The target is a bacterial HTH GntR-type domain-containing protein: MAWTLDSDRPIFLQIVERIQTDIVSGRYQPGDKLPSVRDLAAEASVNPNTMQKAFAELERTGLVYSRRTSGRFITEDCHMIEQLKTSLATKKMEEFLAQMRQLGFQNDEILSLMNQTMKGEKQ

The starting minibinder has 90 residues: DEEEEEALELFEEFAEIALRNDDDGDPALNQAYDDLYALLEELSGNEDFADFMMTRMFILVFKLRQGEIDEDEARERFMEYFNDFIEEQQ

Computed backbone of the complex, before any changes:
């Protein structure tokens, strides 16, 4: 899947978010080995320094662990991955609500629009 | 030894720049990253080890920025990671 990066936000945070999404969606499974920093940096068209910063954040938060000479791996803690999924959904909801409020919508208007939109979608 | 001193100097250079400027796009920061990475990969012959050490470096800089550790502690921890690897190559 192609990388889409927004210049208005820190690039390394967007990298973290993409890898988090890949984990919760199952594109990376628990215990999977991540590609090297250089390979992912090239794929995403970012400086290796920026990709490395993202890996450090993922490890600091426990989603990724390193084996000194064998690479970096997705956590095997499935409970943590479920908590991440919930956290990402909540964060997406908060961002959506903030954007709708910027457009001048009140909570009841937002709920009404969401219901209308969901009725128009196929599952 | 000379390799140990060189690695420590490059780590200190990176950390100094990173603590002064939290901008991923800073060319000086990118160059300091590239210099240390190249040395680590050359010494180890192992990209995964270079990635490991660089991740450790970023975590140490994060802790320095938060005041969780001081410069002496960061230096000691970095050199512990480095020396463990060098000893295994013997």
């Amino acid at each position: 899947m192609a990388w889409t990066l927004d210049s208005d936000r820190p690039i390394f945070l967007q990298i973290v978010e993409r890898i988090q999404t890949d984990i919760v969606s199952g594109r990376y499974q628990p215990g999977d080995k991540l590609p090297s920093v250089r390979d992912l940096a090239a794929e995403a068209s970012v400086n290796p320094n920026t990709m490395q910063k993202a890996f450090a954040e993922l490890e600091r938060t426990g989603l990724v662990y390193s084996r000194r000479t064998s690479g970096r791996f997705i956590t095997e803690d499935c409970h943590m991955i479920e908590q991440l999924k919930t956290s990402l959904a909540t964060k997406k909801m908060e961002e959506f609500l903030a954007q709708m409020r910027q457009l001048g919508f009140q909570n009841d208007e937002i709920l009404s629009l969401m219901n209308q939109t969901m009725k128009g979608e196929k599952q | 030894d000379e390799e140990e001193e060189e690695a420590l100097e490059l780590f200190e250079e990176f950390a100094e720049i990173a603590l002064r400027n939290d901008d991923d796009g800073d060319p000086a920061l990118n160059q300091a990253y590239d210099d240390l990475y190249a040395l680590l990969e050359e010494l180890s012959g192992n990209e995964d080890f270079a990635d490991f050490m660089m991740t450790r470096m970023f975590i140490l800089v994060f802790k320095l920025r938060q005041g969780e550790i001081d410069e002496d502690e960061a230096r000691e921890r970095f050199m512990e990671y480095f020396n463990d690897f060098i000893e295994e190559q013997q």

The site on the target includes helical residues Val37, Arg38 and much of Pro48 to Arg60, along with the strands and loop from Ser66 to Arg72. All structures here are computed, and every verdict on binding comes from a prediction, not an experiment. Mutations are always in the binder, and each round builds on the working design, the best so far.

What does N30S/D48L/F49R do to the starting design? Binder Asn30 hydrogen-bonds to target Asn49, Asp48 forms salt bridges with target Lys33 and Arg72, and Phe49 rests on target Arg68. The result is a predicted loss. Ser30 only grazes the target, Leu48 cannot pair with charges, and Arg49 finds no steady partner, so any of them could contribute.

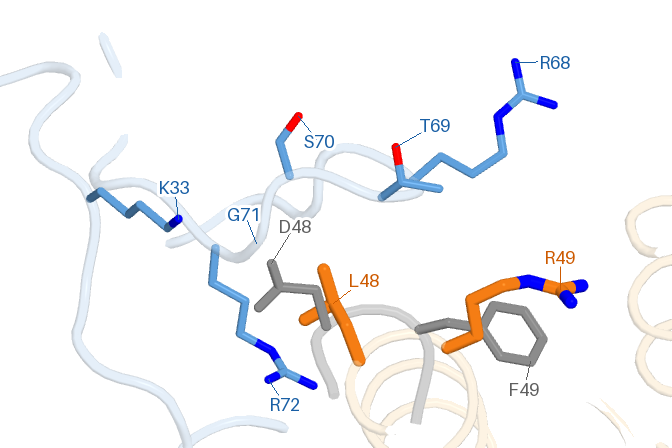
D48L/F49R near target Lys33, Arg68 and Arg72, with old side chains gray, new ones orange and target residues blue. Here and below, any dashes link polar atoms that lie close in one sampled model; the text follows the consensus of the predictions, so the two can differ.

How does G25E/Y37W/L39G fare? Of these binder residues, only Tyr37 steadily touches the target, at Arg38. The set is computed to be unfavorable. Trp37 keeps that contact and Glu25 hydrogen-bonds to target Asn47, but some salt bridges elsewhere disappear. Flexible glycine at 39 may weaken the binder's second helix.

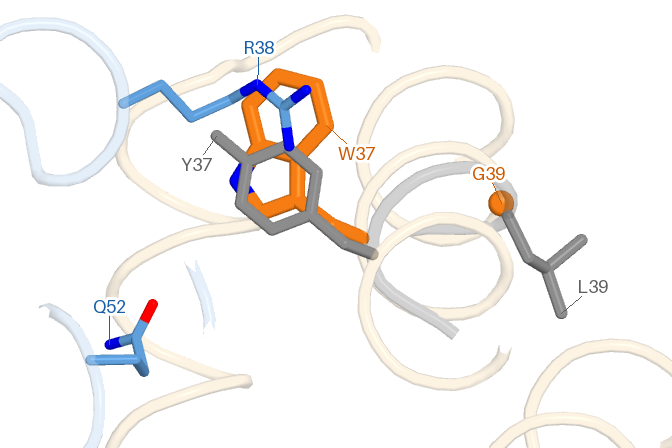
Y37W/L39G with target Arg38 and Gln52.

What about Y37L/D51N? Binder Tyr37 lies against target Arg38, while Asp51 pairs with target Arg72 and hydrogen-bonds to the backbone of target Val37. A loss is predicted. Leu37 falls out of contact, and neutral Asn51 bonds to target Gln52 but gives up the Arg72 and Val37 bonds. Both the ring and the charge may matter.

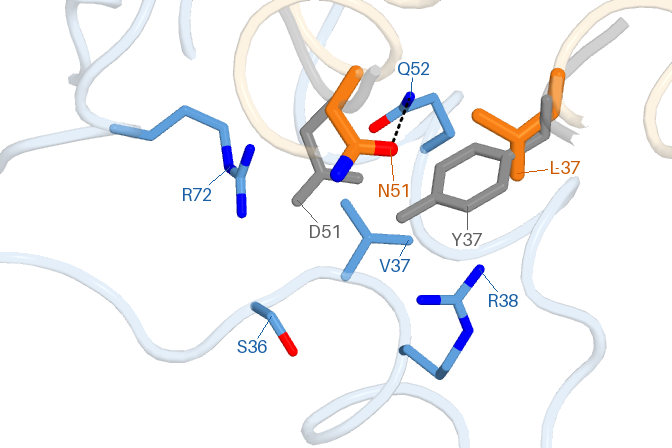
D51N/Y37L with target Val37, Arg38, Gln52 and Arg72.

Where does D22Y/Y33D lead? Binder Asp22 forms a salt bridge with target Lys53, and Tyr33 covers target Pro48, Asn49 and Gln52, hydrogen-bonding to the last. It brings a large predicted loss. Tyr22 merely leans on Lys53, and Asp33 pairs with target Arg38 but leaves Pro48 and Gln52. The new charge pair probably cannot replace the ring's broad coverage.

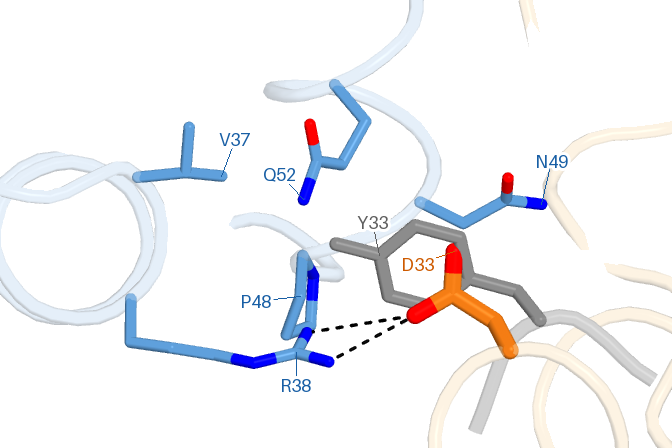
Y33D with target Arg38, Pro48, Asn49 and Gln52.

What follows from Y37W/D51I/F52L? Binder Tyr37 meets target Arg38, Asp51 pairs with target Arg72, and Phe52 lies across target Ser66 and Arg68. This is computed to be strongly unfavorable. Trp37 still reaches Arg38, but Ile51 has no charge to offer and Leu52 loses Ser66, the likeliest sources of the damage.

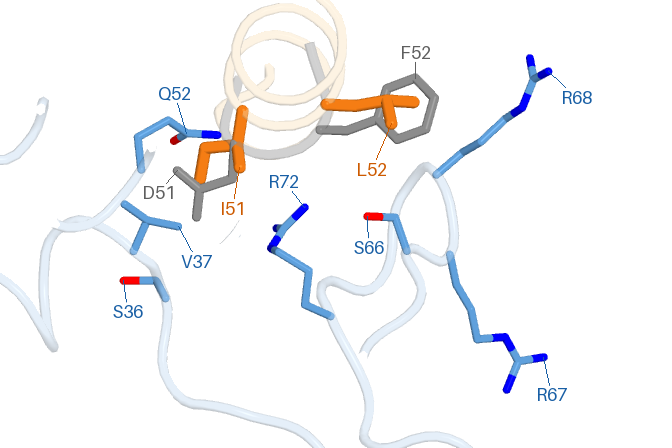
D51I/F52L with target Val37, Ser66, Arg68 and Arg72.

How does D24S/F52Y compare? Binder Asp24 touches target Asn49 and Thr50 and pairs with target Lys53, while Phe52 sits on target Ser66 and Arg68. Predicted binding is essentially unchanged, and the starting design stays. Tyr52 preserves the ring's contacts, whereas Ser24 keeps only Thr50, suggesting that this loop salt bridge is dispensable.

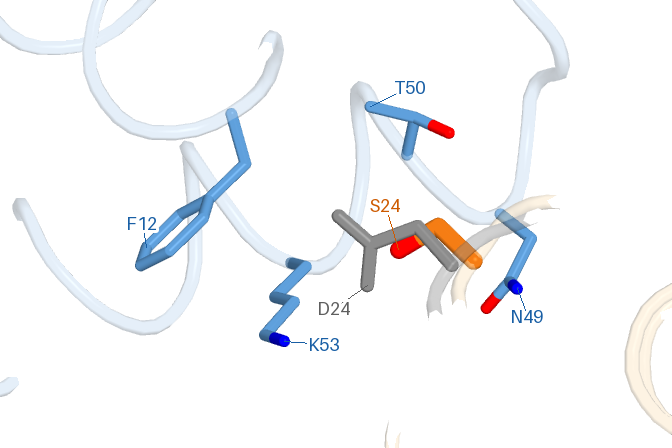
D24S with target Asn49, Thr50 and Lys53.

What is the effect of F52K/M54H/E88W? Binder Phe52 contacts target Ser66 and Arg68, Met54 touches target Gln52, and Glu88 pairs with Arg68. The predicted loss is large. The model cannot place this variant reliably, so its contacts are unknown. Adding a lysine and removing an acid near a target arginine is plausibly costly.

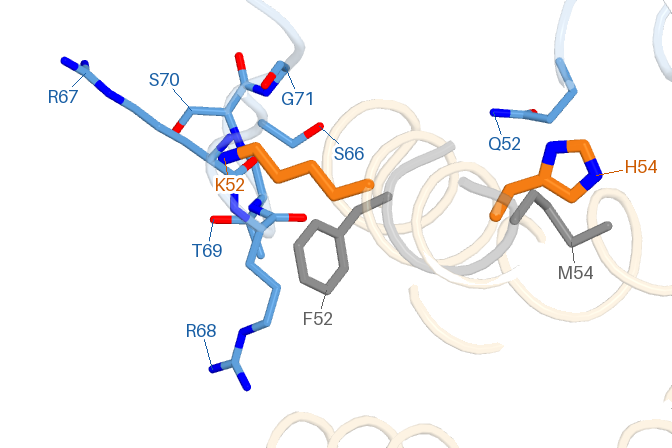
F52K/M54H, laid onto the earlier design's pose, with target Gln52, Ser66 and Arg68.

And E41L/F52K/F58V? Binder Glu41 has no steady partner, Phe52 rests on target Ser66 and Arg68, and Phe58 spans target Asn49, Gln52, Lys53 and Ala56. These mutations are computed to be unfavorable. Leu41 stays out of contact, Lys52 retains only Ser66, and Val58 reaches only Lys53 and Ala56. Losing the rings probably leaves too little surface covered.

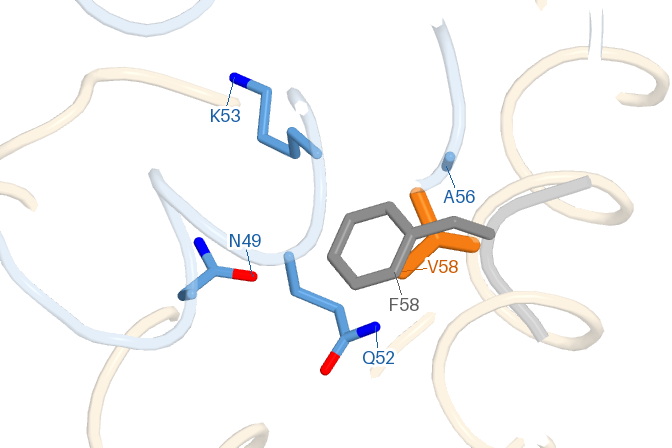
F58V with target Asn49, Gln52, Lys53 and Ala56.

What happens with D51E/F85E? Binder Asp51 bonds to target Arg72 and the Val37 backbone, and Phe85 touches target Thr69. The pair gives a predicted gain and becomes the working design. Glu51 keeps those bonds, touches target Ser36 and adds a hydrogen bond to the target's Arg38 backbone. Glu85 has no steady contact, but binder Tyr81 and Phe82 now make backbone hydrogen bonds with target Arg68. The longer acid may fit better, though neither mutation is tested alone.

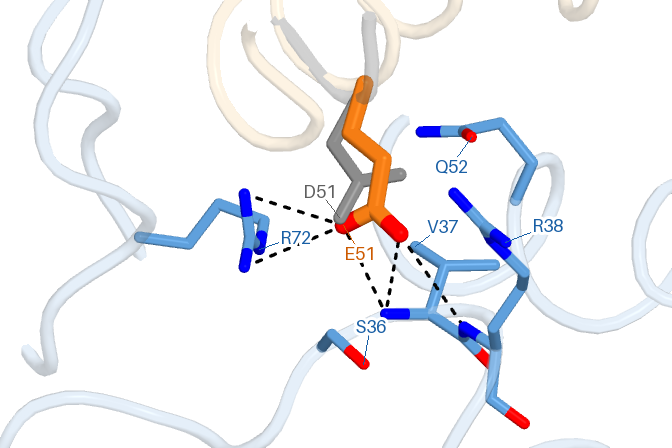
D51E with target Ser36, Val37, Arg38 and Arg72.

How does this design respond to D24P/N30A/R56E? Binder Asp24 pairs with target Lys53, Asn30 hydrogen-bonds to target Asn49, and Arg56 pairs with target Glu59. The outcome is a predicted loss. Pro24 still nestles against the target, but Ala30 hardly reaches it, and Glu56 puts a negative charge beside Glu59. That repulsion is a likely contributor.

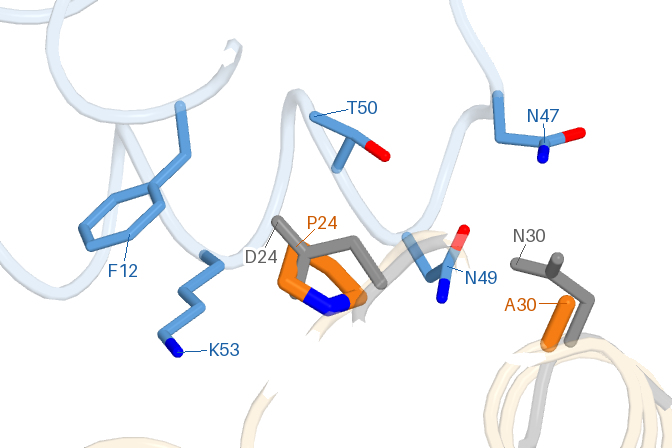
D24P/N30A with target Asn47, Asn49, Thr50 and Lys53.

What comes of F52E/E85T? Binder Phe52 covers target Ser66 and Arg68, while Glu85 has no steady partner. The calculation finds this strongly unfavorable. Glu52 touches Arg68 and bonds to the target's Thr69 backbone but loses Ser66, and Thr85 makes only glancing contact. Even beside an arginine, position 52 seems to need a ring more than an opposite charge.

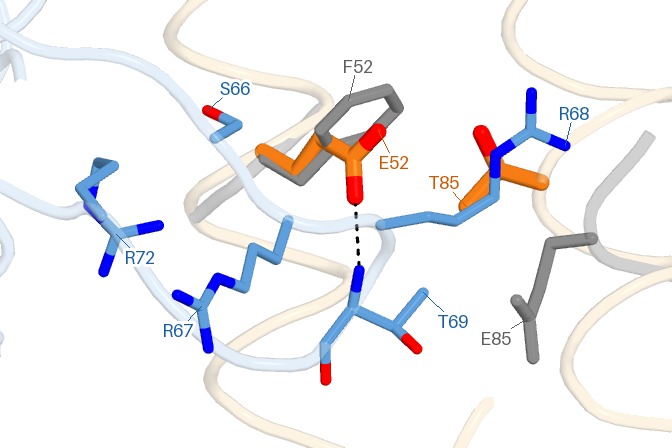
F52E/E85T with target Ser66, Arg68 and Thr69.

How about E51K/F58Y? Binder Glu51 engages target Arg72 and the backbone of Val37 and Arg38, and Phe58 lies along the target helix from Asn49 to Ala56. A large loss is predicted, and no trustworthy arrangement of the complex emerges. Lysine would face Arg72 with a like charge, making it the likelier cause, although Tyr58 cannot be cleared.

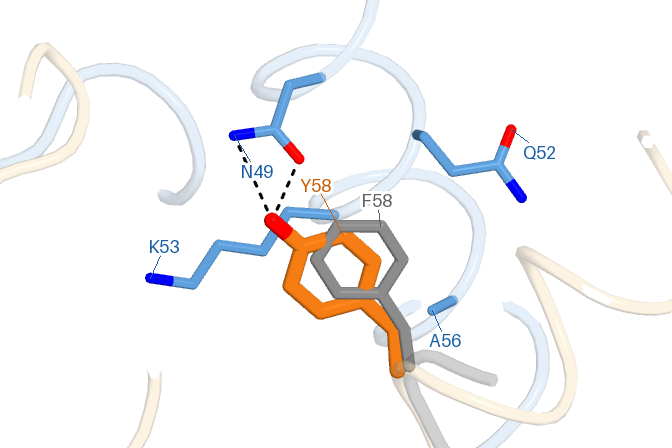
F58Y with target Asn49, Gln52, Lys53 and Ala56.

What does D22E/N30F/F82T bring? Binder Asp22 pairs with target Lys53, Asn30 contacts target Asn47 and Asn49, and the Phe82 backbone bonds to target Arg68. The prediction is about level, so the working design stays. Glu22 and Thr82 lose contact, while Phe30 lies against both asparagines. Its bulk may compensate for the missing hydrogen bond in a way that serine and alanine cannot.

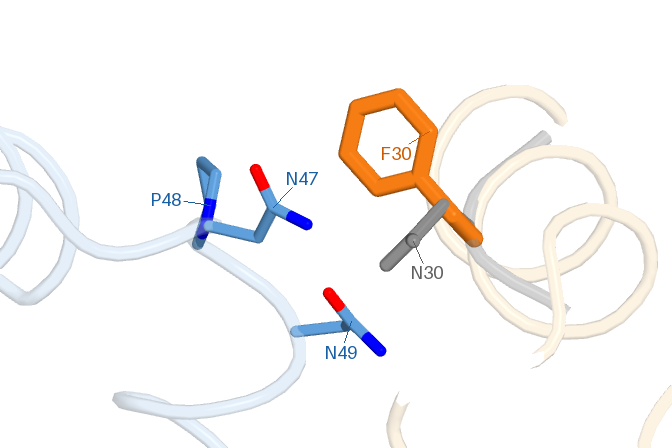
N30F with target Asn47, Pro48 and Asn49.

Where does E51D/D84S/E85K leave things? Binder Glu51 pairs with target Arg72, Asp84 pairs with target Arg68, and Glu85 has no steady partner. There is no appreciable predicted change, and the set is not kept. Asp51 retains the Arg72 salt bridge, Ser84 makes a backbone hydrogen bond with Arg68, and Lys85 stays out of contact. Charge at 51 therefore seems to matter more than length.

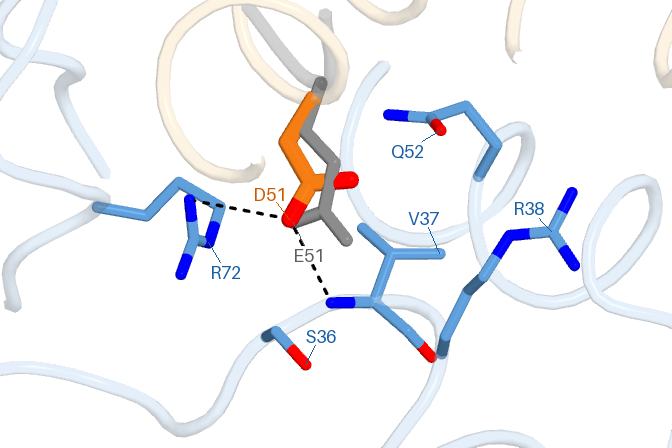
E51D with target Val37, Arg38 and Arg72.

What is the result of G25E/F58W/I59L? Binder Gly25 has no steady contact, Phe58 spans target Asn49, Gln52, Lys53 and Ala56, and Ile59 touches target Glu59. The set is computed to be favorable and is carried forward. Trp58 keeps the ring's contacts and adds a hydrogen bond to Asn49, Leu59 settles against target Ala56 and Arg60, and Glu25 hydrogen-bonds to target Thr50. Fuller coverage of this target helix probably helps, but the credit cannot be divided, and G25E also appeared in a losing set.

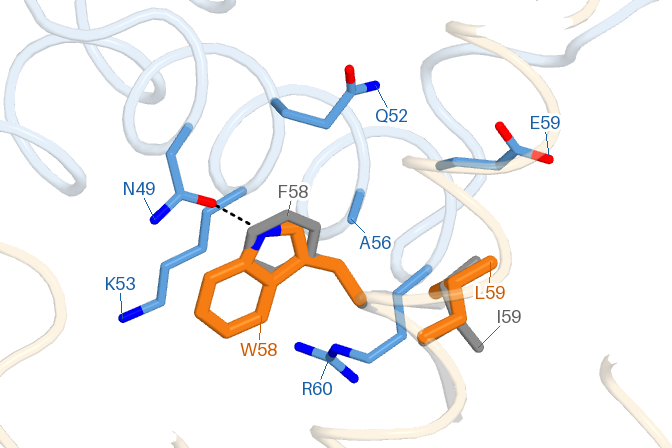
F58W/I59L with target Asn49, Lys53, Ala56 and Arg60.

What does R56G/F62Q/F82Y do from here? Binder Arg56 pairs with target Glu59, Phe62 rests on target Lys53 and Ala56, and the Phe82 backbone bonds to target Arg68. This round yields a predicted loss. Gly56 and Tyr82 have no steady partners, and Gln62 only brushes the surface. The missing salt bridge and ring are plausible causes, and glycine may also loosen the binder's third helix.

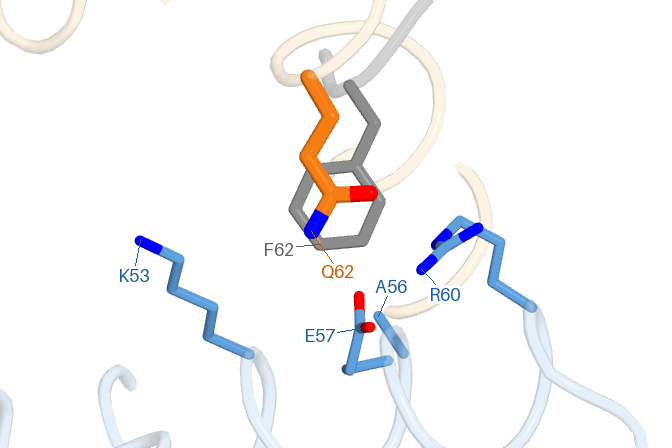
F62Q with target Lys53, Ala56, Glu57 and Arg60.

How does Y33E/Y37W turn out? Binder Tyr33 covers target Pro48, Asn49 and Gln52, and Tyr37 touches target Arg38. The pair is computed to be unfavorable. Glu33 keeps only Asn49, while Trp37 spreads onto Pro48 and Gln52. The larger neighbor apparently cannot make up for Tyr33 and its hydrogen bond to Gln52.

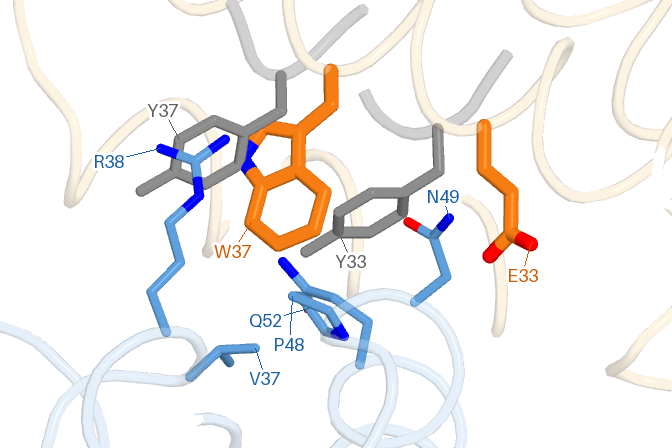
Y33E/Y37W with target Arg38, Pro48, Asn49 and Gln52.

The best design overall carries G25E/D51E/F58W/I59L/F85E and has a confidently modelled interface, with a predicted gain over the start: DEEEEEALELFEEFAEIALRNDDDEDPALNQAYDDLYALLEELSGNEDFAEFMMTRMWLLVFKLRQGEIDEDEARERFMEYFNDEIEEQQ

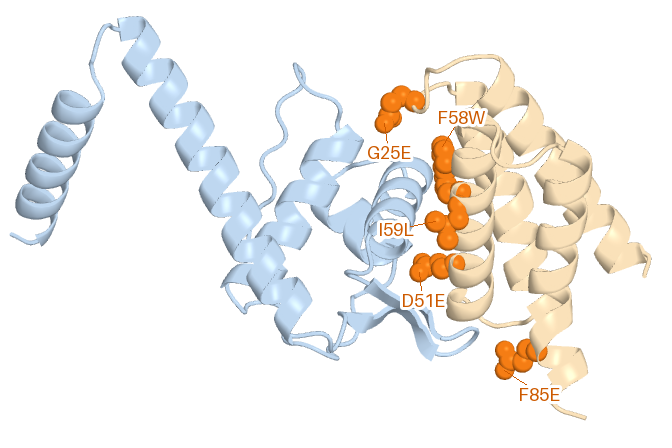
The whole final complex, with the target pale blue, the binder pale orange and side chains that differ from the start as orange spheres.

Because the mutations come in groups, what this target wants is inferred from recurring patterns. The predictions favor a binder whose third helix combines complementary charges with aromatic rings. Position 51 should be glutamate or aspartate, facing target Arg72 and the backbone around Val37. Asp48, near target Lys33 and Arg72, and Arg56, opposite target Glu59, are also worth keeping.

Rings are favored where the target offers broad contact: phenylalanine or tyrosine at 52 over Ser66 and Arg68, tyrosine at 33 over Pro48, Asn49 and Gln52, and tryptophan or phenylalanine at 58 along Asn49 to Ala56. Binder Leu59 and Phe62 extend that coverage. Positions 22, 24, 82, 84 and 85 appear more tolerant, and 30 accepts asparagine or phenylalanine.

The predictions argue against neutralizing or reversing the charge at 51, placing an acid at 56, trading the interface rings for small or charged side chains, and putting glycine into the binder's helices. Tryptophan at 37 appears only in losing sets, so tyrosine remains the better-supported choice there.